# A minibinder at the surface of YbeY

The target is the bacterial endoribonuclease YbeY.

Target sequence: MNIVLDINKKSYCRVSKEFLKRIISKTIKLSSCDFQGLKTANVSIALVSENESRKINKKCRQISKSTDILSFSNYKNTKTIKGDSNKNIFLGELIICCEYIKKSVKINRNSFKKEMTYAVSHGTLHLLGFHHGEGMFNIQDKVTNSLT

Starting binder sequence: DDEDTLTITFDKKGNPKVKVNGKDVDDPPYTRGAKQLKRQGASKKKQTFSVILDSGDVLKAEATLLSASKNDDGDEVYTYSVKLTLAPPDDDR

The two are predicted to dock like this:
């Protein structure tokens, strides 16, 4: 299955399309979700400023704060993904705030790559229909250790 | 309940020109959506893309292909029926 990204660079962010593809692909693989028969999975990514992150978070969640990532899944869960007869699917949108992630680098004493991987793998699991308590952090840790 | 008619003309370089309900639109969310539809490929099944508005609203766009043709210049022309709904964010951020 190929991962196809549409990246809207609304703000400067030092991350490659290839690295984002790697994070998403590895997350799907380690999630143990079997998507046999799917040809492509499309993911929309917007790289936004802190001000835009705050605006979207306020509008959509009523929280007047920026955040590292917001996800907007197209499917309810992996069952509905597998139930789609289309071989080319759209998983959803990830809205990434690199300025917020840069602040996390200092707080957590991690590399930018590690913080980006953590955030994007988390958002990807949401696009697959994962919730807290479904082994999400375990998968995020494995993805992060594999790629950073 | 309200569906829009989206007409997309792709020039030979793949740049989209978009009409919504017959009127020209240079709005970046619709031109980005047109590129996403092209990347997914023409399909008789419903296709989906995201729209992020300047207000901060995030919309889910569900597109059904009505027609595919070429104009006199050889440019590809696609017409879709599009339904826009608010996209709820996933919970824990």
């Amino acid at each position: 299955m190929n991962i196809v990204l549409d990246i809207n660079k609304k703000s400067y962010c030092r991350v490659s399309k290839e690295f984002l593809k790697r994070i998403i692909s590895k997350t799907i693989k380690l999630s143990s979700c079997d998507f046999q028969g799917l040809k492509t999975a499309n993911v929309s990514i917007a790289l936004v400023s802190e001000n835009e992150s705050r605006k979207i978070n306020k509008k959509c969640r009523q929280i007047s704060k920026s955040t590292d990532i917001l996800s907007f899944s197209n499917y309810k869960n992996t069952k509905t993904i597998k139930g789609d007869s289309n071989k080319n699917i759209f998983l959803g949108e990830l809205i990434i705030c690199c300025e917020y992630i840069k602040k996390s680098v200092k707080i957590n004493r991690n590399s930018f790559k590690k913080e980006m991987t953590y955030a994007v793998s988390h958002g990807t699991l949401h696009l697959l229909g994962f919730h807290h308590g479904e082994g999400m952090f375990n998968i995020q840790d494995k993805v992060t250790n594999s790629l950073t | 309940d309200d569906e829009d008619t989206l007409t997309i003309t792709f020039d030979k370089k793949g740049n989209p020109k978009v009409k919504v309900n017959g009127k020209d639109v240079d709005d970046p969310p619709y031109t980005r959506g047109a590129k996403q539809l092209k990347r997914q490929g023409a399909s008789k099944k419903k296709q989906t893309f995201s729209v992020i508005l300047d207000s901060g609203d995030v919309l889910k766009a569900e597109a059904t292909l009505l027609s595919a043709s070429k104009n006199d210049d050889g440019d590809e022309v696609y017409t879709y029926s599009v339904k826009l709904t608010l996209a709820p964010p996933d919970d824990d951020r």

Every structure here is a computed prediction, and every statement about binding is inferred from those predictions rather than measured.

## The binder's third strand

The first variant changes phenylalanine 49 to tryptophan, in a strand position that only grazes the target's Phe90. The prediction is essentially unchanged, and the starting design remains the baseline. The larger ring also just brushes Phe90, so its extra surface seems to find little use.

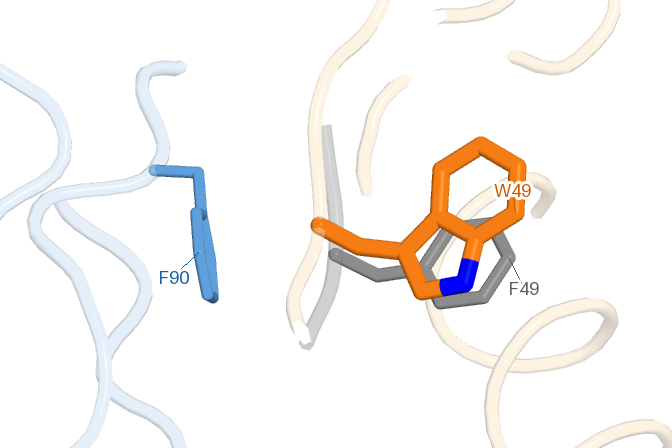
Phenylalanine 49 to tryptophan beside target Phe90, with the old side chain in gray, the new one in orange and target residues in blue. Throughout, dashed lines are the polar contacts of just the one model drawn; the description keeps to bonds found in a majority of the models.

Farther along the strand, isoleucine 52 to serine replaces a side chain that rests against target Glu93 and Ile95. A large predicted loss follows, and the replacement is dropped. The binder no longer has a reliable modelled position on the target. Serine is small and polar, and probably cannot supply the nonpolar cover that isoleucine gives Ile95.

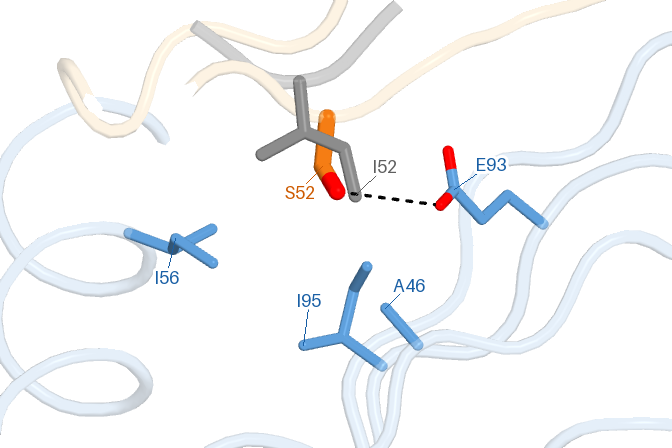
Isoleucine 52 to serine, with target Ala46, Ile56, Glu93 and Ile95.

## The helix near target Asn8

Proline 29 to glutamate alters a residue in the binder's helix that has no lasting contact with the target. This variant brings a predicted gain and becomes the baseline. Glu29 forms a hydrogen bond to target Asn8, and binder Gln36 now leans on target Phe90. The new bond plausibly helps outweigh two apparent costs: Glu29 lies near the like charge of target Glu93, and binder Arg32 gives up its salt bridge to target Asp6.

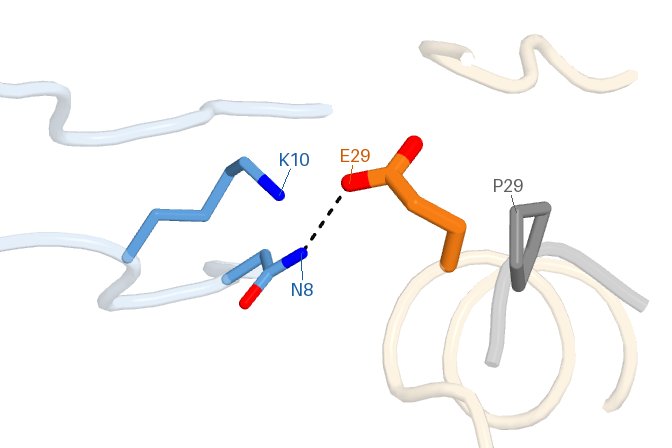
Proline 29 to glutamate, with target Asn8 and Lys10.

## The C-terminal tail

The binder's Arg93 forms a salt bridge with target Asp68 and lies against His122. Changing arginine 93 to leucine produces a predicted loss, so arginine stays. Leu93 makes only glancing contact with target His132, to which binder Asp92 gains a hydrogen bond. That bond apparently does not repay the lost charge pair and packing.

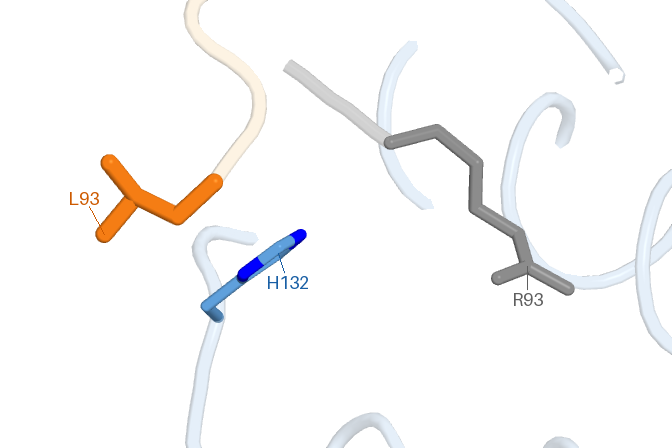
Arginine 93 to leucine near target His132, with the old binder laid onto the new pose.

Proline 88 to tyrosine places an aromatic ring where the binder only skims target Phe72. The outcome is a predicted loss, and the baseline stands. Tyrosine gets no better purchase on Phe72, while binder Arg32 trades its hydrogen bond to the backbone of target Ile45 for one to Ser44. The local contacts explain little, though proline's rigidity may help shape the tail.

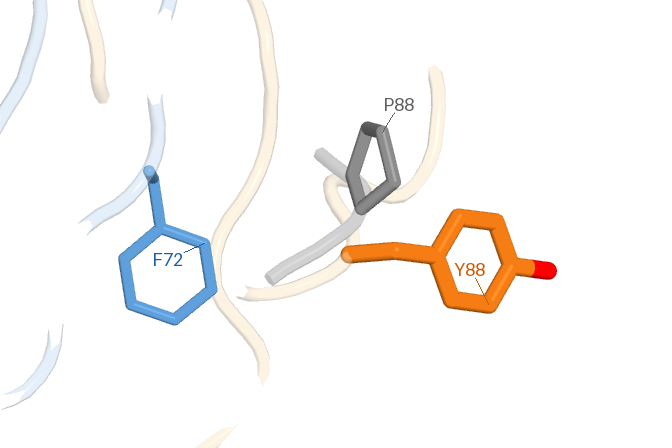
Proline 88 to tyrosine beside target Phe72.

Binder Asp90 hydrogen-bonds to target Ser71 and Ser73, including a backbone-to-backbone bond with Ser71, and also nestles against Phe72 and His126. Aspartate 90 to glycine gives a predicted loss and is set aside. Gly90 has only a backbone hydrogen bond to target Arg61. Binder Asp91 takes over the pairing with Ser71, and Pro89 comes away from target Cys60, Arg61 and Phe72. Without a side chain at 90, the tail seems to slip out of register.

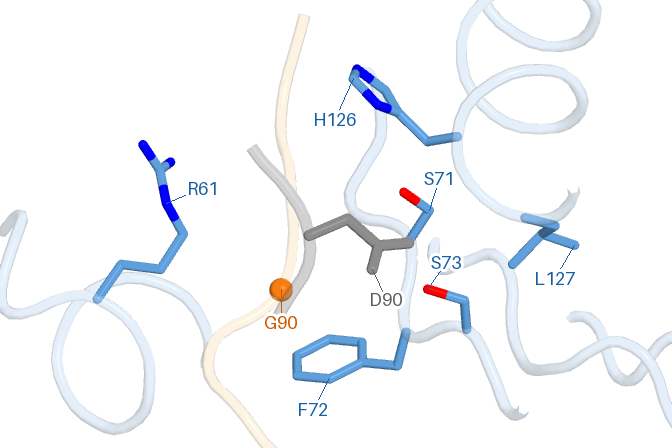
Aspartate 90 to glycine, with target Arg61, Ser71, Phe72, Ser73 and His126.

The next variant combines lysine 45 to glutamine, aspartate 91 to leucine and arginine 93 to phenylalanine. In the baseline, the loop residue Lys45 hydrogen-bonds to target Ser85, the backbone of Asp91 bonds to target Arg61, and Arg93 engages Asp68 and His122. Together they yield a predicted loss, and none is kept. Gln45 preserves the Ser85 bond and adds contact with target Asn86, Leu91 rests on Arg61, and Phe93 lies against target His122 and His132. The Asp68 salt bridge is again missing, a plausible cause, although the three effects cannot be separated.

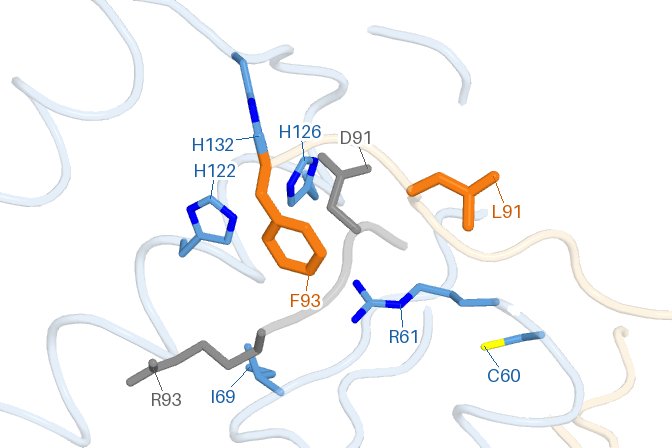
Arginine 93 to phenylalanine and aspartate 91 to leucine, with target Arg61, His122, His126 and His132, and the old binder laid onto the new pose.

## Positions 29 and 40 of the helix

Glutamate 29 to valine replaces the side chain that bonds to target Asn8 and sits near Glu93. The predicted loss is large, and Glu29 is retained. No dependable binding arrangement emerges. Valine cannot hydrogen-bond to Asn8, but neither did the original proline, so something more may be involved, perhaps a poor fit of the branched side chain in this part of the helix.

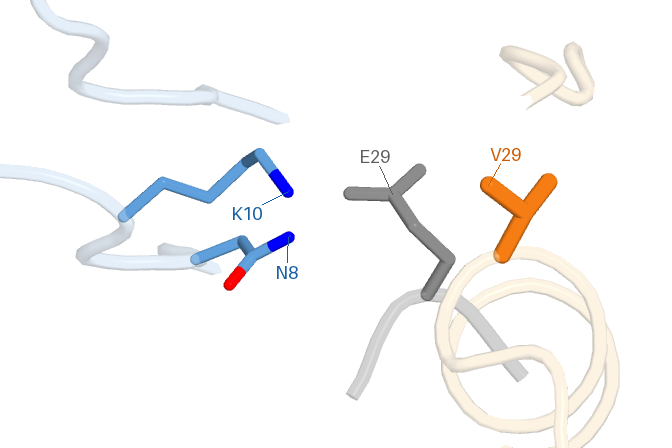
Glutamate 29 to valine, with target Asn8 and Lys10.

Binder Gln40 lightly touches target Asn42, Asn86, Asn88 and Phe90. With glutamine 40 to leucine, the prediction stays about level and the baseline is unchanged. The binder shifts, letting Leu40 settle on target Ile89 and Phe90 and form a backbone hydrogen bond to Asn88. Meanwhile binder Glu29 and Arg32 lose contact with target Asn8, and Arg32 releases the Ile45 backbone. What one end of the helix gains, the other appears to surrender.

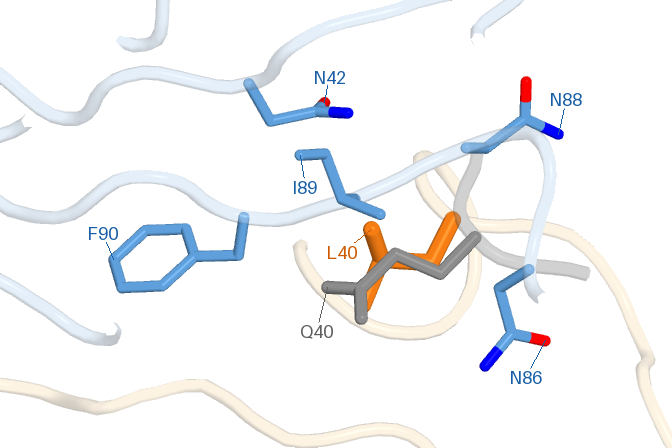
Glutamine 40 to leucine, with target Asn42, Asn86, Asn88, Ile89 and Phe90.

## Near target Asp68 and Asn8

Arginine 93 to methionine puts a long, neutral side chain in place of the one that meets target Asp68 and His122. A predicted loss results, leaving arginine in place. Met93 still lies against His122 but cannot form the salt bridge. Since leucine, phenylalanine and methionine all lack that bridge, the positive charge looks like the valuable feature.

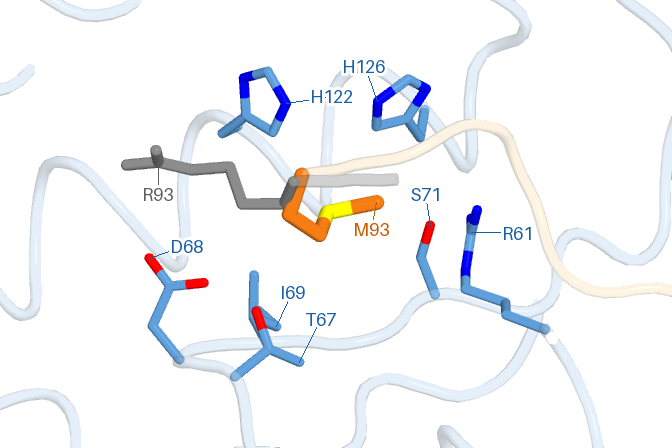
Arginine 93 to methionine, with target Asp68, His122 and His126 among the surrounding residues.

Glutamate 29 to aspartate shortens the partner of target Asn8 by one methylene group while keeping its charge. This variant shows a predicted loss and is not adopted. Asp29 makes no consistent target contact, and binder Gln36 loses its hydrogen bond to target Asp6. Negative charge alone is evidently insufficient; glutamate's reach probably matters.

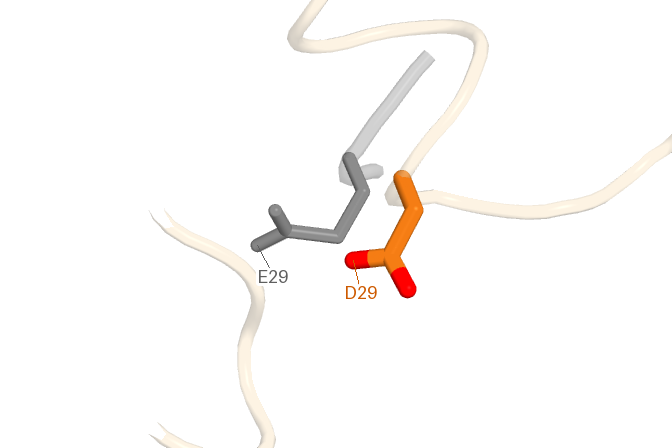
Glutamate 29 to aspartate, with the old binder laid onto the new pose and no target residue close enough to be drawn.

## Across the helix, loops and tail

One variant joins glutamate 29 to leucine, lysine 44 to leucine and aspartate 91 to histidine. Glu29 bonds to target Asn8, Lys44 has no persistent partner, and the backbone of Asp91 bonds to target Arg61. The combination suffers a large predicted loss and is discarded. The binder's placement becomes too uncertain to assign contacts. A nonpolar residue at 29 is a reasonable suspect, given the valine result, but the other replacements may contribute.

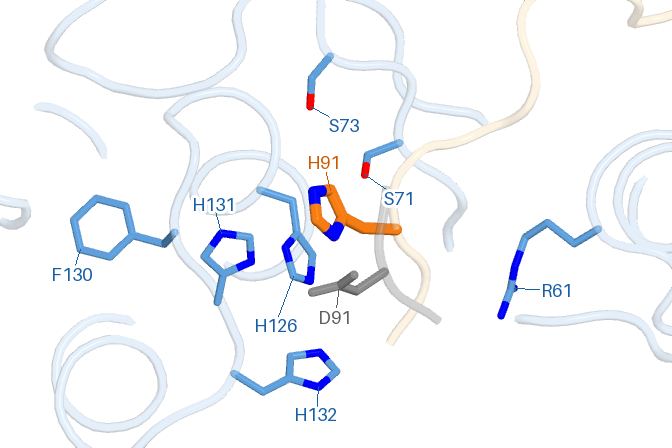
Aspartate 91 to histidine, with target Arg61, Ser71, Ser73, His126 and His132.

Alanine 87 to threonine enlarges a tail residue that only just reaches target Phe72. It registers a predicted loss, so alanine remains. Thr87 does sit more fully against Phe72, while the distant hydrogen bond from binder Gln36 to target Asp6 disappears. These contacts offer no clear explanation, and closer packing by itself does not ensure a gain.

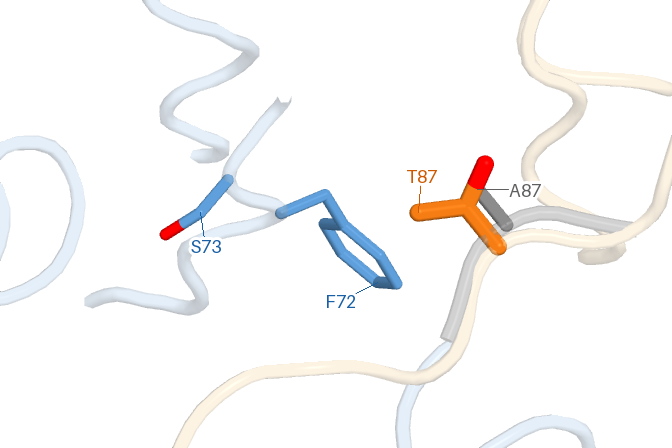
Alanine 87 to threonine, with target Phe72 and Ser73.

Glycine 56 to aspartate is combined with proline 89 to threonine and aspartate 90 to proline. Gly56, in the binder's fourth strand, passes close to target Lys55, Ile56, Lys59 and Cys60. Pro89 rests on target Cys60, Arg61 and Phe72, and Asp90 bonds to Ser71 and Ser73. The result is a large predicted loss, and the baseline holds. No trustworthy model of the complex is obtained. Proline has no backbone amide hydrogen and could disrupt the pairing with Ser71, though crowding at 56 or the removal of Pro89 could also be responsible.

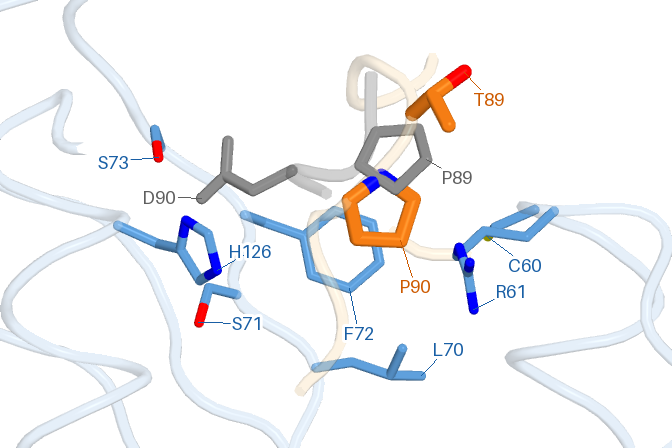
Aspartate 90 to proline and proline 89 to threonine, with target Cys60, Arg61, Ser71, Phe72, Ser73 and His126.

In the helix, arginine 32 to lysine changes a residue that lies on target Asp6 and Asn8, hydrogen-bonds to the Ile45 backbone and forms a salt bridge with Glu93. A predicted gain makes this variant the new baseline. Lys32 keeps those interactions and adds a hydrogen bond to target Ser44. In earlier variants arginine reached Ser44 only while letting go of Ile45, so lysine's compact ammonium group may fit better between the two.

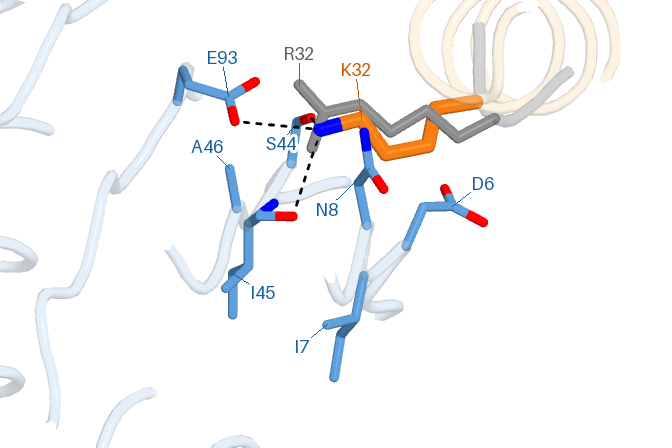
Arginine 32 to lysine, with target Asp6, Asn8, Ser44, Ile45 and Glu93.

On this baseline, glutamine 36 to histidine accompanies alanine 87 to methionine and aspartate 90 to serine. Gln36 bonds to target Ser44 and touches Phe90, Ala87 grazes Phe72, and Asp90 bonds to Arg61, Ser71 and Ser73. The set delivers a predicted gain, and all three replacements are kept. His36 lies against target Asn42, and Met87 stretches across Phe72, Ser73 and Asn74. Ser90 gives up the bonds to Arg61 and Ser73 but preserves the Ser71 backbone pairing and the contact with His126. Methionine may cover surface that threonine cannot reach, and serine may hold a register that glycine loses, but no single replacement can be credited.

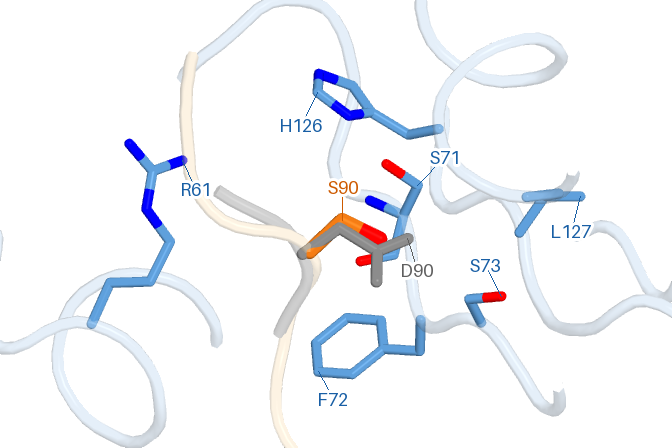
Aspartate 90 to serine, with target Arg61, Ser71, Phe72, Ser73 and His126.

## The assembled interface

This last variant is the best overall, with a large predicted gain over the start and a confidently modelled interface. It carries Glu29, Lys32, His36, Met87 and Ser90.

Final binder sequence: DDEDTLTITFDKKGNPKVKVNGKDVDDPEYTKGAKHLKRQGASKKKQTFSVILDSGDVLKAEATLLSASKNDDGDEVYTYSVKLTLMPPSDDR

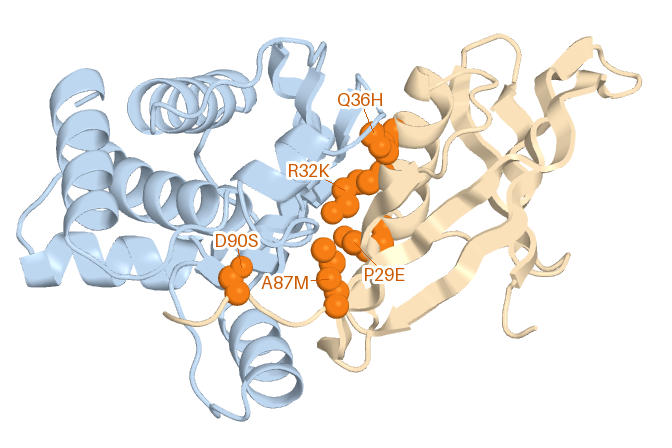
The final complex, with the target in pale blue, the binder in pale orange and the side chains that differ from the start as orange spheres.

Along the binder's helix, the predictions favor polar side chains of the right length: glutamate at 29 to reach target Asn8, and lysine at 32 to engage Ser44, the Ile45 backbone and Glu93 together. On the third strand, they favor nonpolar bulk at 52 against target Ile95.

In the tail, they favor a small polar residue at 90 that keeps the backbone paired with target Ser71, with Pro89 seated on Cys60, Arg61 and Phe72, and a positive charge at 93 for Asp68. Ser90, Met87 and His36 are supported only as a group.

The predictions argue against valine or aspartate at 29, serine at 52, threonine at 87, tyrosine at 88, glycine at 90 and neutral side chains at 93. Greater nonpolar surface at 40 or 49 brings no predicted benefit.